# Fitting a nanobody to a loop-and-helix site on a bacterial sugar transferase domain

The site poses a mixed chemical problem: its loops present aromatic rings, aliphatic side chains and backbone hydrogen-bonding groups, while a helix sets a leucine beside two glutamates. It belongs to a bacterial nucleotide-diphospho-sugar transferase domain-containing protein.

Target sequence: MRVALCTSISPGCAAFASATTPSKLAYCLRHGYSLLLVNRPYEDAAYQGLSDLLRALDDYDIVWSLDADCLITGIHAIHELPGLGPHVTICCETISQSSPINCGSVVWQSTERSRRLLQEMYDAEPEWRRMPHITQSWLADRLPQLQRDSTITLLPPKAFNSTVWNHSGGGSHWEPGDLVYHPCGIVPHELRAEALRELAATLEATP

Starting nanobody: DVQLVESGGGLVQPGGSLRLSCAASESDFRLYIRAWYRQGPGEQRELVAVILPSGKADYADSVKGRFTISRDNAKNMVYLLMSNLRPEDTAVYYCNRYKSEPWGQGTQVTVSS

Folding the sequences together gives this model.
């Protein structure tokens, strides 16, 4: 089984990527995965990142896309994660009124249905460009249909997209042992980058 | 179960100072981002200050230069030193992880002329 981890880095995210890339490299070396890092300083990483994923699905059985501000903090192999769907697996966003899903960490199986969804997202750029959360909003609008036909499978946030939030009922905040630390929503960006650097350093110091 | 106990509130005159304390009964306290929030009458809860495990902090514009957040990781404590208090600082103050539930009962701060 050929697995790749893919991160597209947009302008303004360099500090995040600097903090998280060592964890992604170490994780890929541990499991024999490929690491695909694409720095896009002069292009729209959200738009061109869809093309990067389409290309990766030609070469890999599974592509795990991670945003620049996602830190890998656990050791569990993503291809063995319980509950992965047959096509696309995303973690739900449990309380947010702005989105039922969080696309910062997504598992793509290399199937015709996954490629079709990515191609539709790529072709829909004029539509999602105007949305508050761009491609994530576009997917959220179509989520009921995509779940009904099993194109998208949802897992709890702590499966592979733990956040800094802890909602009533729990289930989203990062804890030691979780696979991914994704401090989305921390502002200003300097504070988020420092939070990433601090946790990465703490985990690297632990044998 | 996380238990959060805020204390140190009270009645104070404008220009006065208070120090709020928060005890958290949580394992791994030292790994989490901590924050103080406040909620005035009829208002939504708003972030006041946030502090990283290392002690690096950030503040809402309305309190910059007047409030100081700090933490003691060995004692599982978070503090908010409030100086030069104004009537608009009147609120119930809560501590928690960043953007997290559940909430404690909070501690009332009243700044009254």

All structures and effects of sequence changes were inferred from computational predictions, not measured. Numbering is sequential along each chain, with no antibody scheme applied.

## L52F and S100I

This mutant was predicted to bind far less tightly than the starting design, which was retained. In CDR2, binder Leu52 had rested against the target helix at Leu191, Glu194, Ala195 and Glu198. In CDR3, Ser100 had hydrogen-bonded to the backbone of target Asn166. No reliable pose emerged. Phenylalanine may have crowded the helix, and isoleucine lacks serine's hydroxyl, but the effects could not be separated.

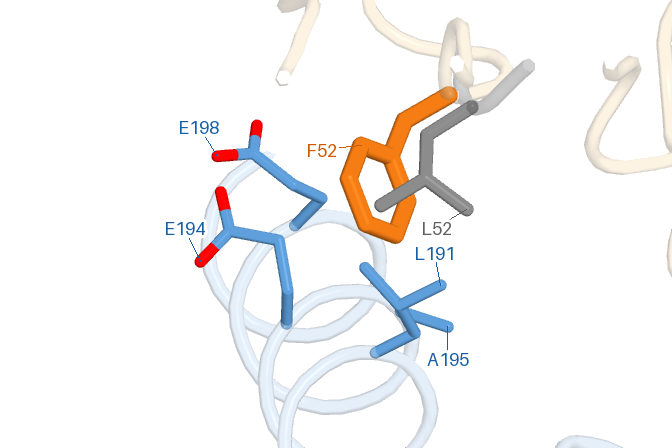
L52F, with the old side chain gray, the new one orange, and target Leu191, Glu194, Ala195 and Glu198 blue. Each close-up shows one of several predicted models, with close polar atoms joined by dashes; some don't hold up in repeat predictions, and the text doesn't count them.

## S54K

Introduced into CDR2, S54K improved predicted binding and was carried forward. Lysine kept the backbone hydrogen bond and packing with target Glu198, although serine's additional hydrogen bond disappeared. A positive charge near this acidic helix may have helped, but no salt bridge was modelled.

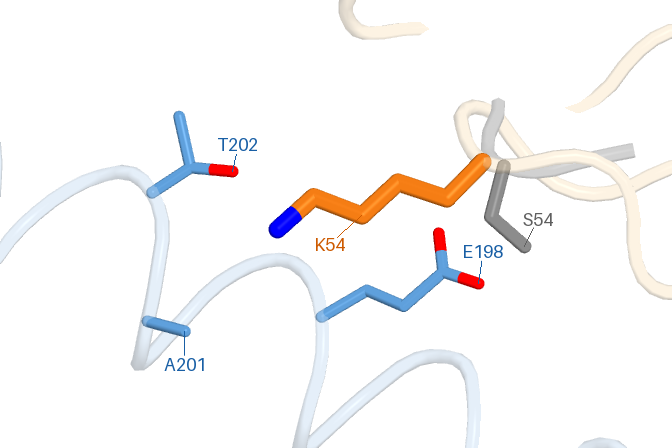
S54K beside target Glu198, Ala201 and Thr202.

## D28S, R30N and L52M

With these replacements, modelled association deteriorated sharply, and they were dropped. In CDR1, binder Asp28 had lain against target Pro176 and Arg30 had grazed Thr202, while Leu52 in CDR2 covered the helix. The mutant could not be placed confidently. A second setback involving Leu52 suggested that its shape mattered, without isolating it.

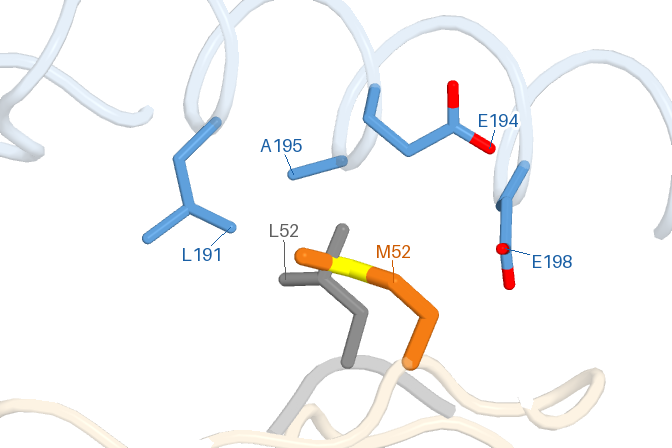
L52M beside target Leu191, Glu194, Ala195 and Glu198.

## P53S, G55M and R97L

For this combination, the prediction was much looser binding than the best design so far. Binder Pro53 and Gly55 had only brushed target Glu198, whereas Arg97 had packed against and hydrogen-bonded to target His173. Leucine cannot make that side-chain bond, and replacing proline and glycine may have reshaped CDR2. Without a dependable pose, both explanations stayed open.

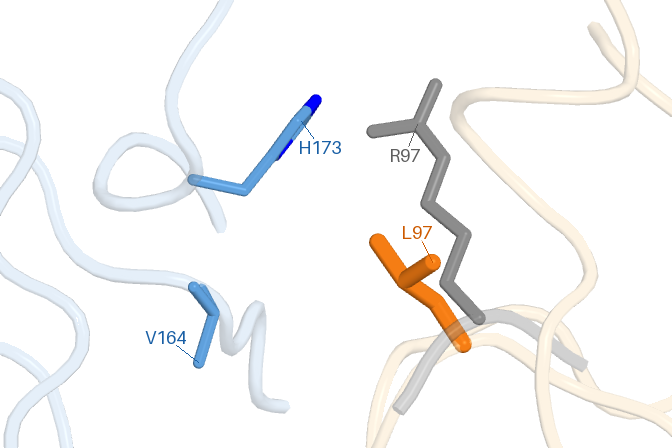
R97L laid onto the earlier pose, with target Val164 and His173.

## Y98N

The computed consequence of Y98N was a loss of binding, so tyrosine stayed. Binder Tyr98 had packed against target Val164 and Ile186, but asparagine scarcely reached them or Trp165. Binder Ser100 and Glu101 also lost hydrogen bonds to the target backbone at Asn166 and Ser168, respectively, and binder Asp58 left Pro188. A small polar side chain probably anchored CDR3 poorly on this hydrophobic patch.

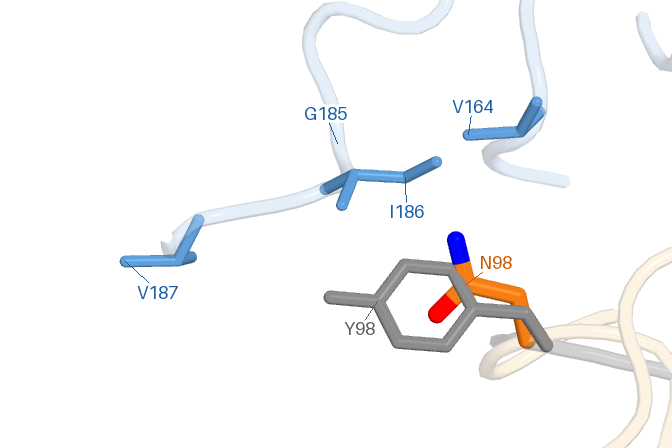
Y98N among target Val164, Gly185, Ile186 and Val187.

## D28Y, K54R and Y98S

This mutant fell far short of the best design so far in predicted binding. Binder Tyr28 still met target Pro176, and Arg54 kept the Glu198 contacts while adding a hydrogen bond to Thr202. However, the pose shifted, with binder Ser98 lying against target Gly171 and Ser172, away from the hydrophobic patch.

Binder Tyr32 and Leu47 gained packing with target Pro176 and Asn166, but Arg97 and Ser100 lost their hydrogen bonds and Lys99 left target Trp165. Removing the ring at position 98 was a plausible contributor, given Y98N.

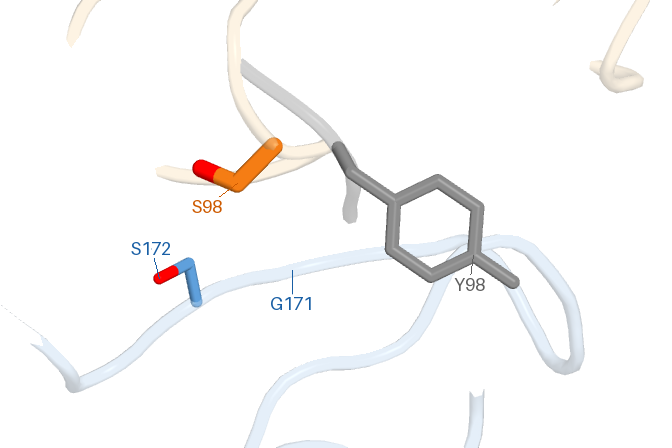
Y98S with target Gly171 and Ser172, the old binder laid onto the new pose.

## Y98F

The Y98F mutant was expected to bind about as well as the best design so far, and was not adopted. Phenylalanine packed against target Gly185 and Ile186, where tyrosine had met Val164 and Ile186. Alongside the asparagine and serine mutants, this suggested that the ring mattered more than its hydroxyl.

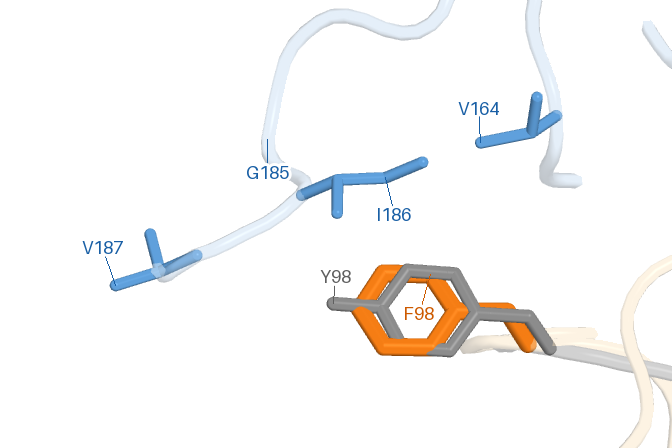
Y98F among target Val164, Gly185, Ile186 and Val187.

## L52I, D58E and K99L

Introduced together, these replacements severely impaired predicted binding and were discarded. Binder Leu52 had contacted the target helix, Asp58 target Pro188, and Lys99 target Trp165. No trustworthy pose remained to show whether altered branching, a longer acid or the lost positive charge was responsible.

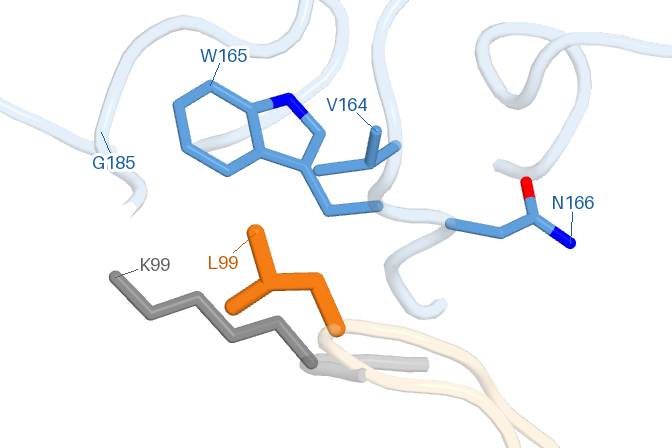
K99L laid onto the earlier pose, with target Val164, Trp165, Asn166 and Gly185.

## Y32K

With Y32K, modelled association deteriorated, and tyrosine was retained. Binder Tyr32 had lightly touched target Trp174, Glu175 and Pro176. Lysine instead settled against target His173, which lost its hydrogen bond to binder Arg97, while binder Ile33 gained contact with Val164. A second positive side chain near His173 may have disturbed the arginine.

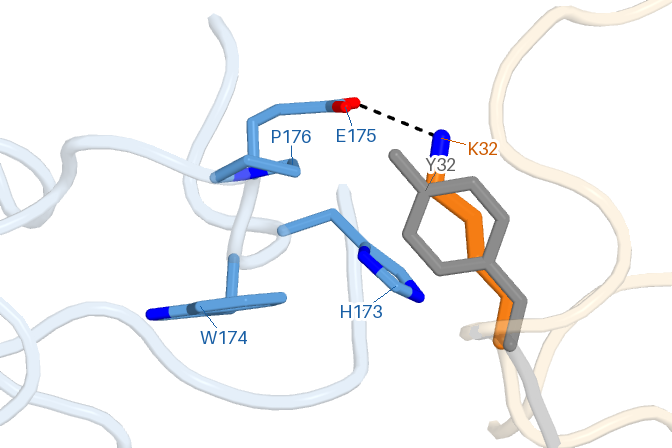
Y32K beside target His173, Trp174, Glu175 and Pro176.

## P53V and E101R

For this pair, much weaker binding was predicted, and neither replacement was kept. Binder Pro53 had only skimmed target Glu198. Binder Glu101 had paired backbone to backbone with target Asn166, packed against His167 and Ser168, and hydrogen-bonded to the Ser168 backbone. Charge reversal could have disrupted that network, or valine could have altered CDR2, but the pose was too uncertain to tell.

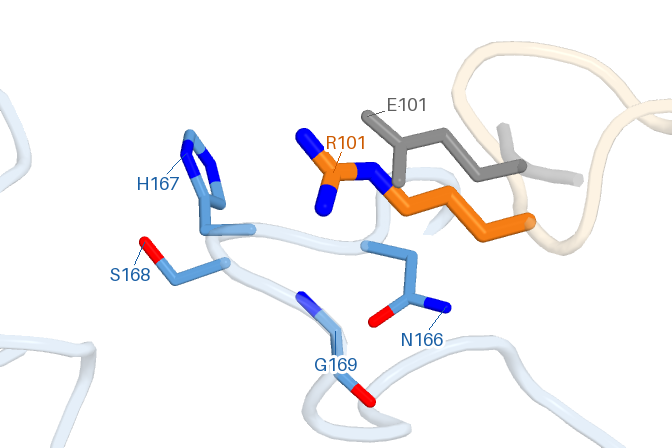
E101R beside target Asn166, His167, Ser168 and Gly169.

## D28N

The computed effect of D28N was a gain in binding, and it joined S54K in the best design so far. Both aspartate and asparagine rested against target Pro176, so the contacts did not explain the gain. Removing a negative charge near target Glu175 was one possible reason.

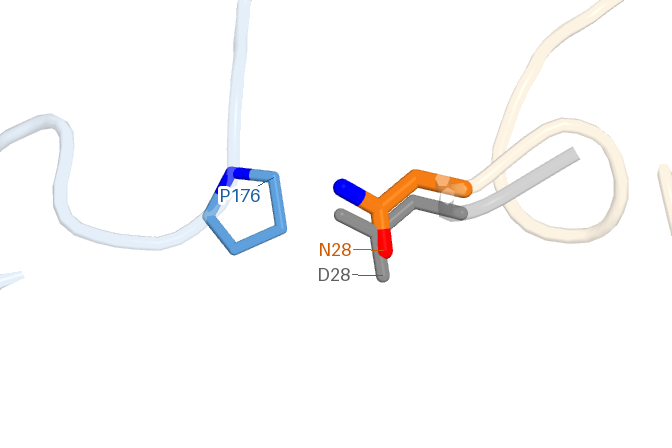
D28N beside target Pro176.

## Y32E and V50F

The binder with Y32E and V50F was predicted to outbind the best design so far, and replaced it. Binder position 32 moved from target Trp174 to His173. Phe50 kept valine's contact with target Leu191 and also reached Ile186, while binder Asp58 took over Leu52's contact with Leu191. Broader hydrophobic coverage or an acid near binder Arg97 might have helped, but neither was tested alone.

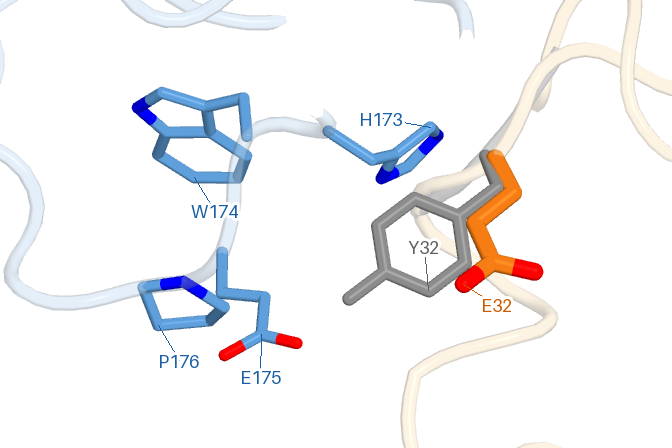
Y32E beside target His173, Trp174, Glu175 and Pro176.

## K54S and K99Y

This mutant was expected to bind far less tightly than the best design so far, and was set aside. Binder Lys54 had engaged target Glu198, while Lys99 had lain against target Trp165 and hydrogen-bonded to the Gly185 backbone. No convincing pose was found. Because the starting design had accommodated Ser54, suspicion fell on Tyr99, whose rigid ring might not reproduce lysine's two contacts.

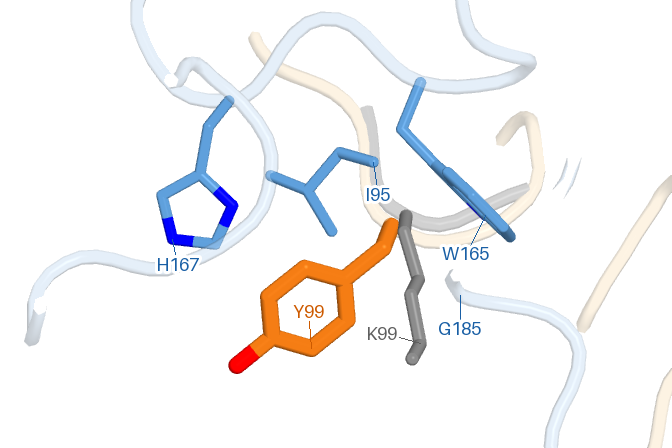
K99Y among target Ile95, Trp165, His167 and Gly185.

## L31V, E32S and F50I

Together, these replacements improved predicted binding and were carried forward. Binder Val31 met target Trp174 where leucine had met Pro176, and Ser32 gave up His173 without finding a stable partner. Binder Ile50 kept target Leu191 but lost Ile186. Elsewhere, binder Leu52 regained Leu191 from Asp58, and Arg97 added packing against target Trp165. The smaller side chains may collectively have let their neighbours settle better.

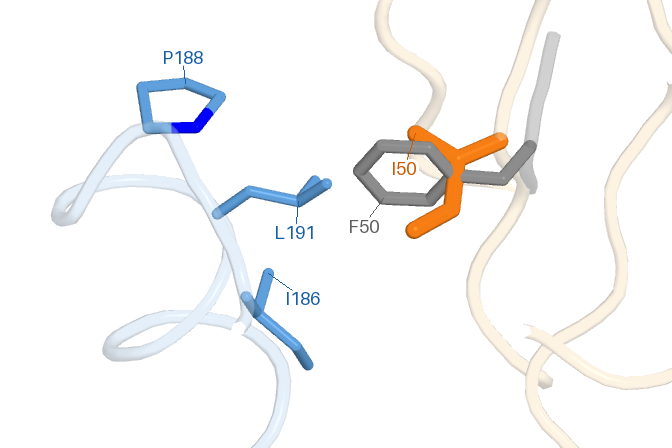
F50I beside target Ile186, Pro188 and Leu191.

## N28T, I33T and S100G

With these replacements, modelled association worsened greatly, and they were dropped. Binder Asn28 had hydrogen-bonded to target Glu175, Ile33 had contacted target Val164, and Ser100 had packed against target Asn166 and bonded to its backbone. The mutant had no reliable placement. Losing an amide, a hydrophobic contact or a hydroxyl could each have contributed.

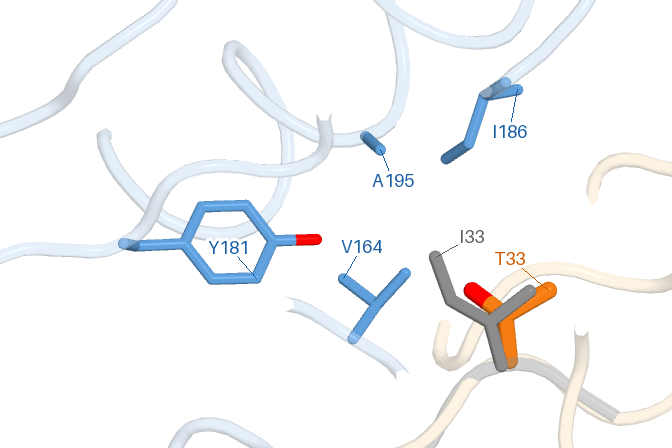
I33T laid onto the earlier pose, with target Val164, Tyr181, Ile186 and Ala195.

## The resulting design and what the target favors

The best design overall carried D28N, L31V, Y32S, V50I and S54K. It had a confidently modelled interface and was predicted to bind far better than the start.

Final sequence: DVQLVESGGGLVQPGGSLRLSCAASESNFRVSIRAWYRQGPGEQRELVAIILPKGKADYADSVKGRFTISRDNAKNMVYLLMSNLRPEDTAVYYCNRYKSEPWGQGTQVTVSS

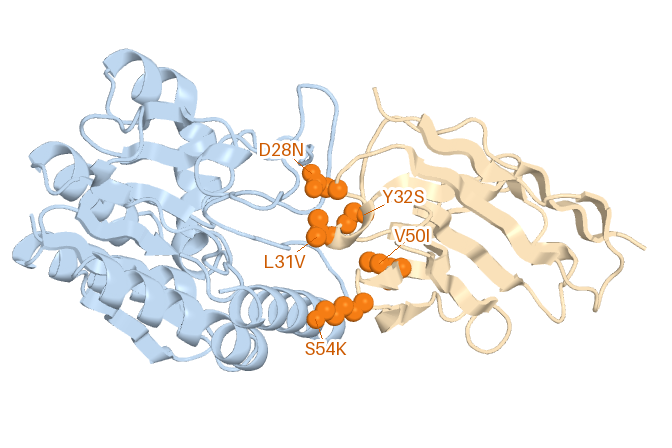
The final complex, with the target pale blue, the binder pale orange and side chains that differ from the start as orange spheres.

Along the target loops, the predictions favor an intact CDR3. That means an aromatic ring at binder position 98 against target Ile186, Arg97 bonded to His173, and Lys99 touching target Ile95 and Trp165 while bonding to the Gly185 backbone. Binder Ser100 and Glu101 supply hydrogen bonds along target Asn166 and His167. Within this loop, only position 98 was varied alone.

At the target helix, they favor aliphatic binder residues Ile50 and Leu52 against Leu191, with binder Lys54 and Lys56 beside Glu198 and Glu194. In CDR1, they favor neutral Asn28 near target Glu175 and hydrophobic Val31 and Ile33 against target Trp174 and Val164, while position 32 needs no steady contact.

The predictions argue against a small polar residue at binder position 98 and against lysine at 32. Replacing binder Leu52, Pro53, Arg97, Lys99, Ser100 or Glu101 also looks risky, although that evidence came only from combined replacements.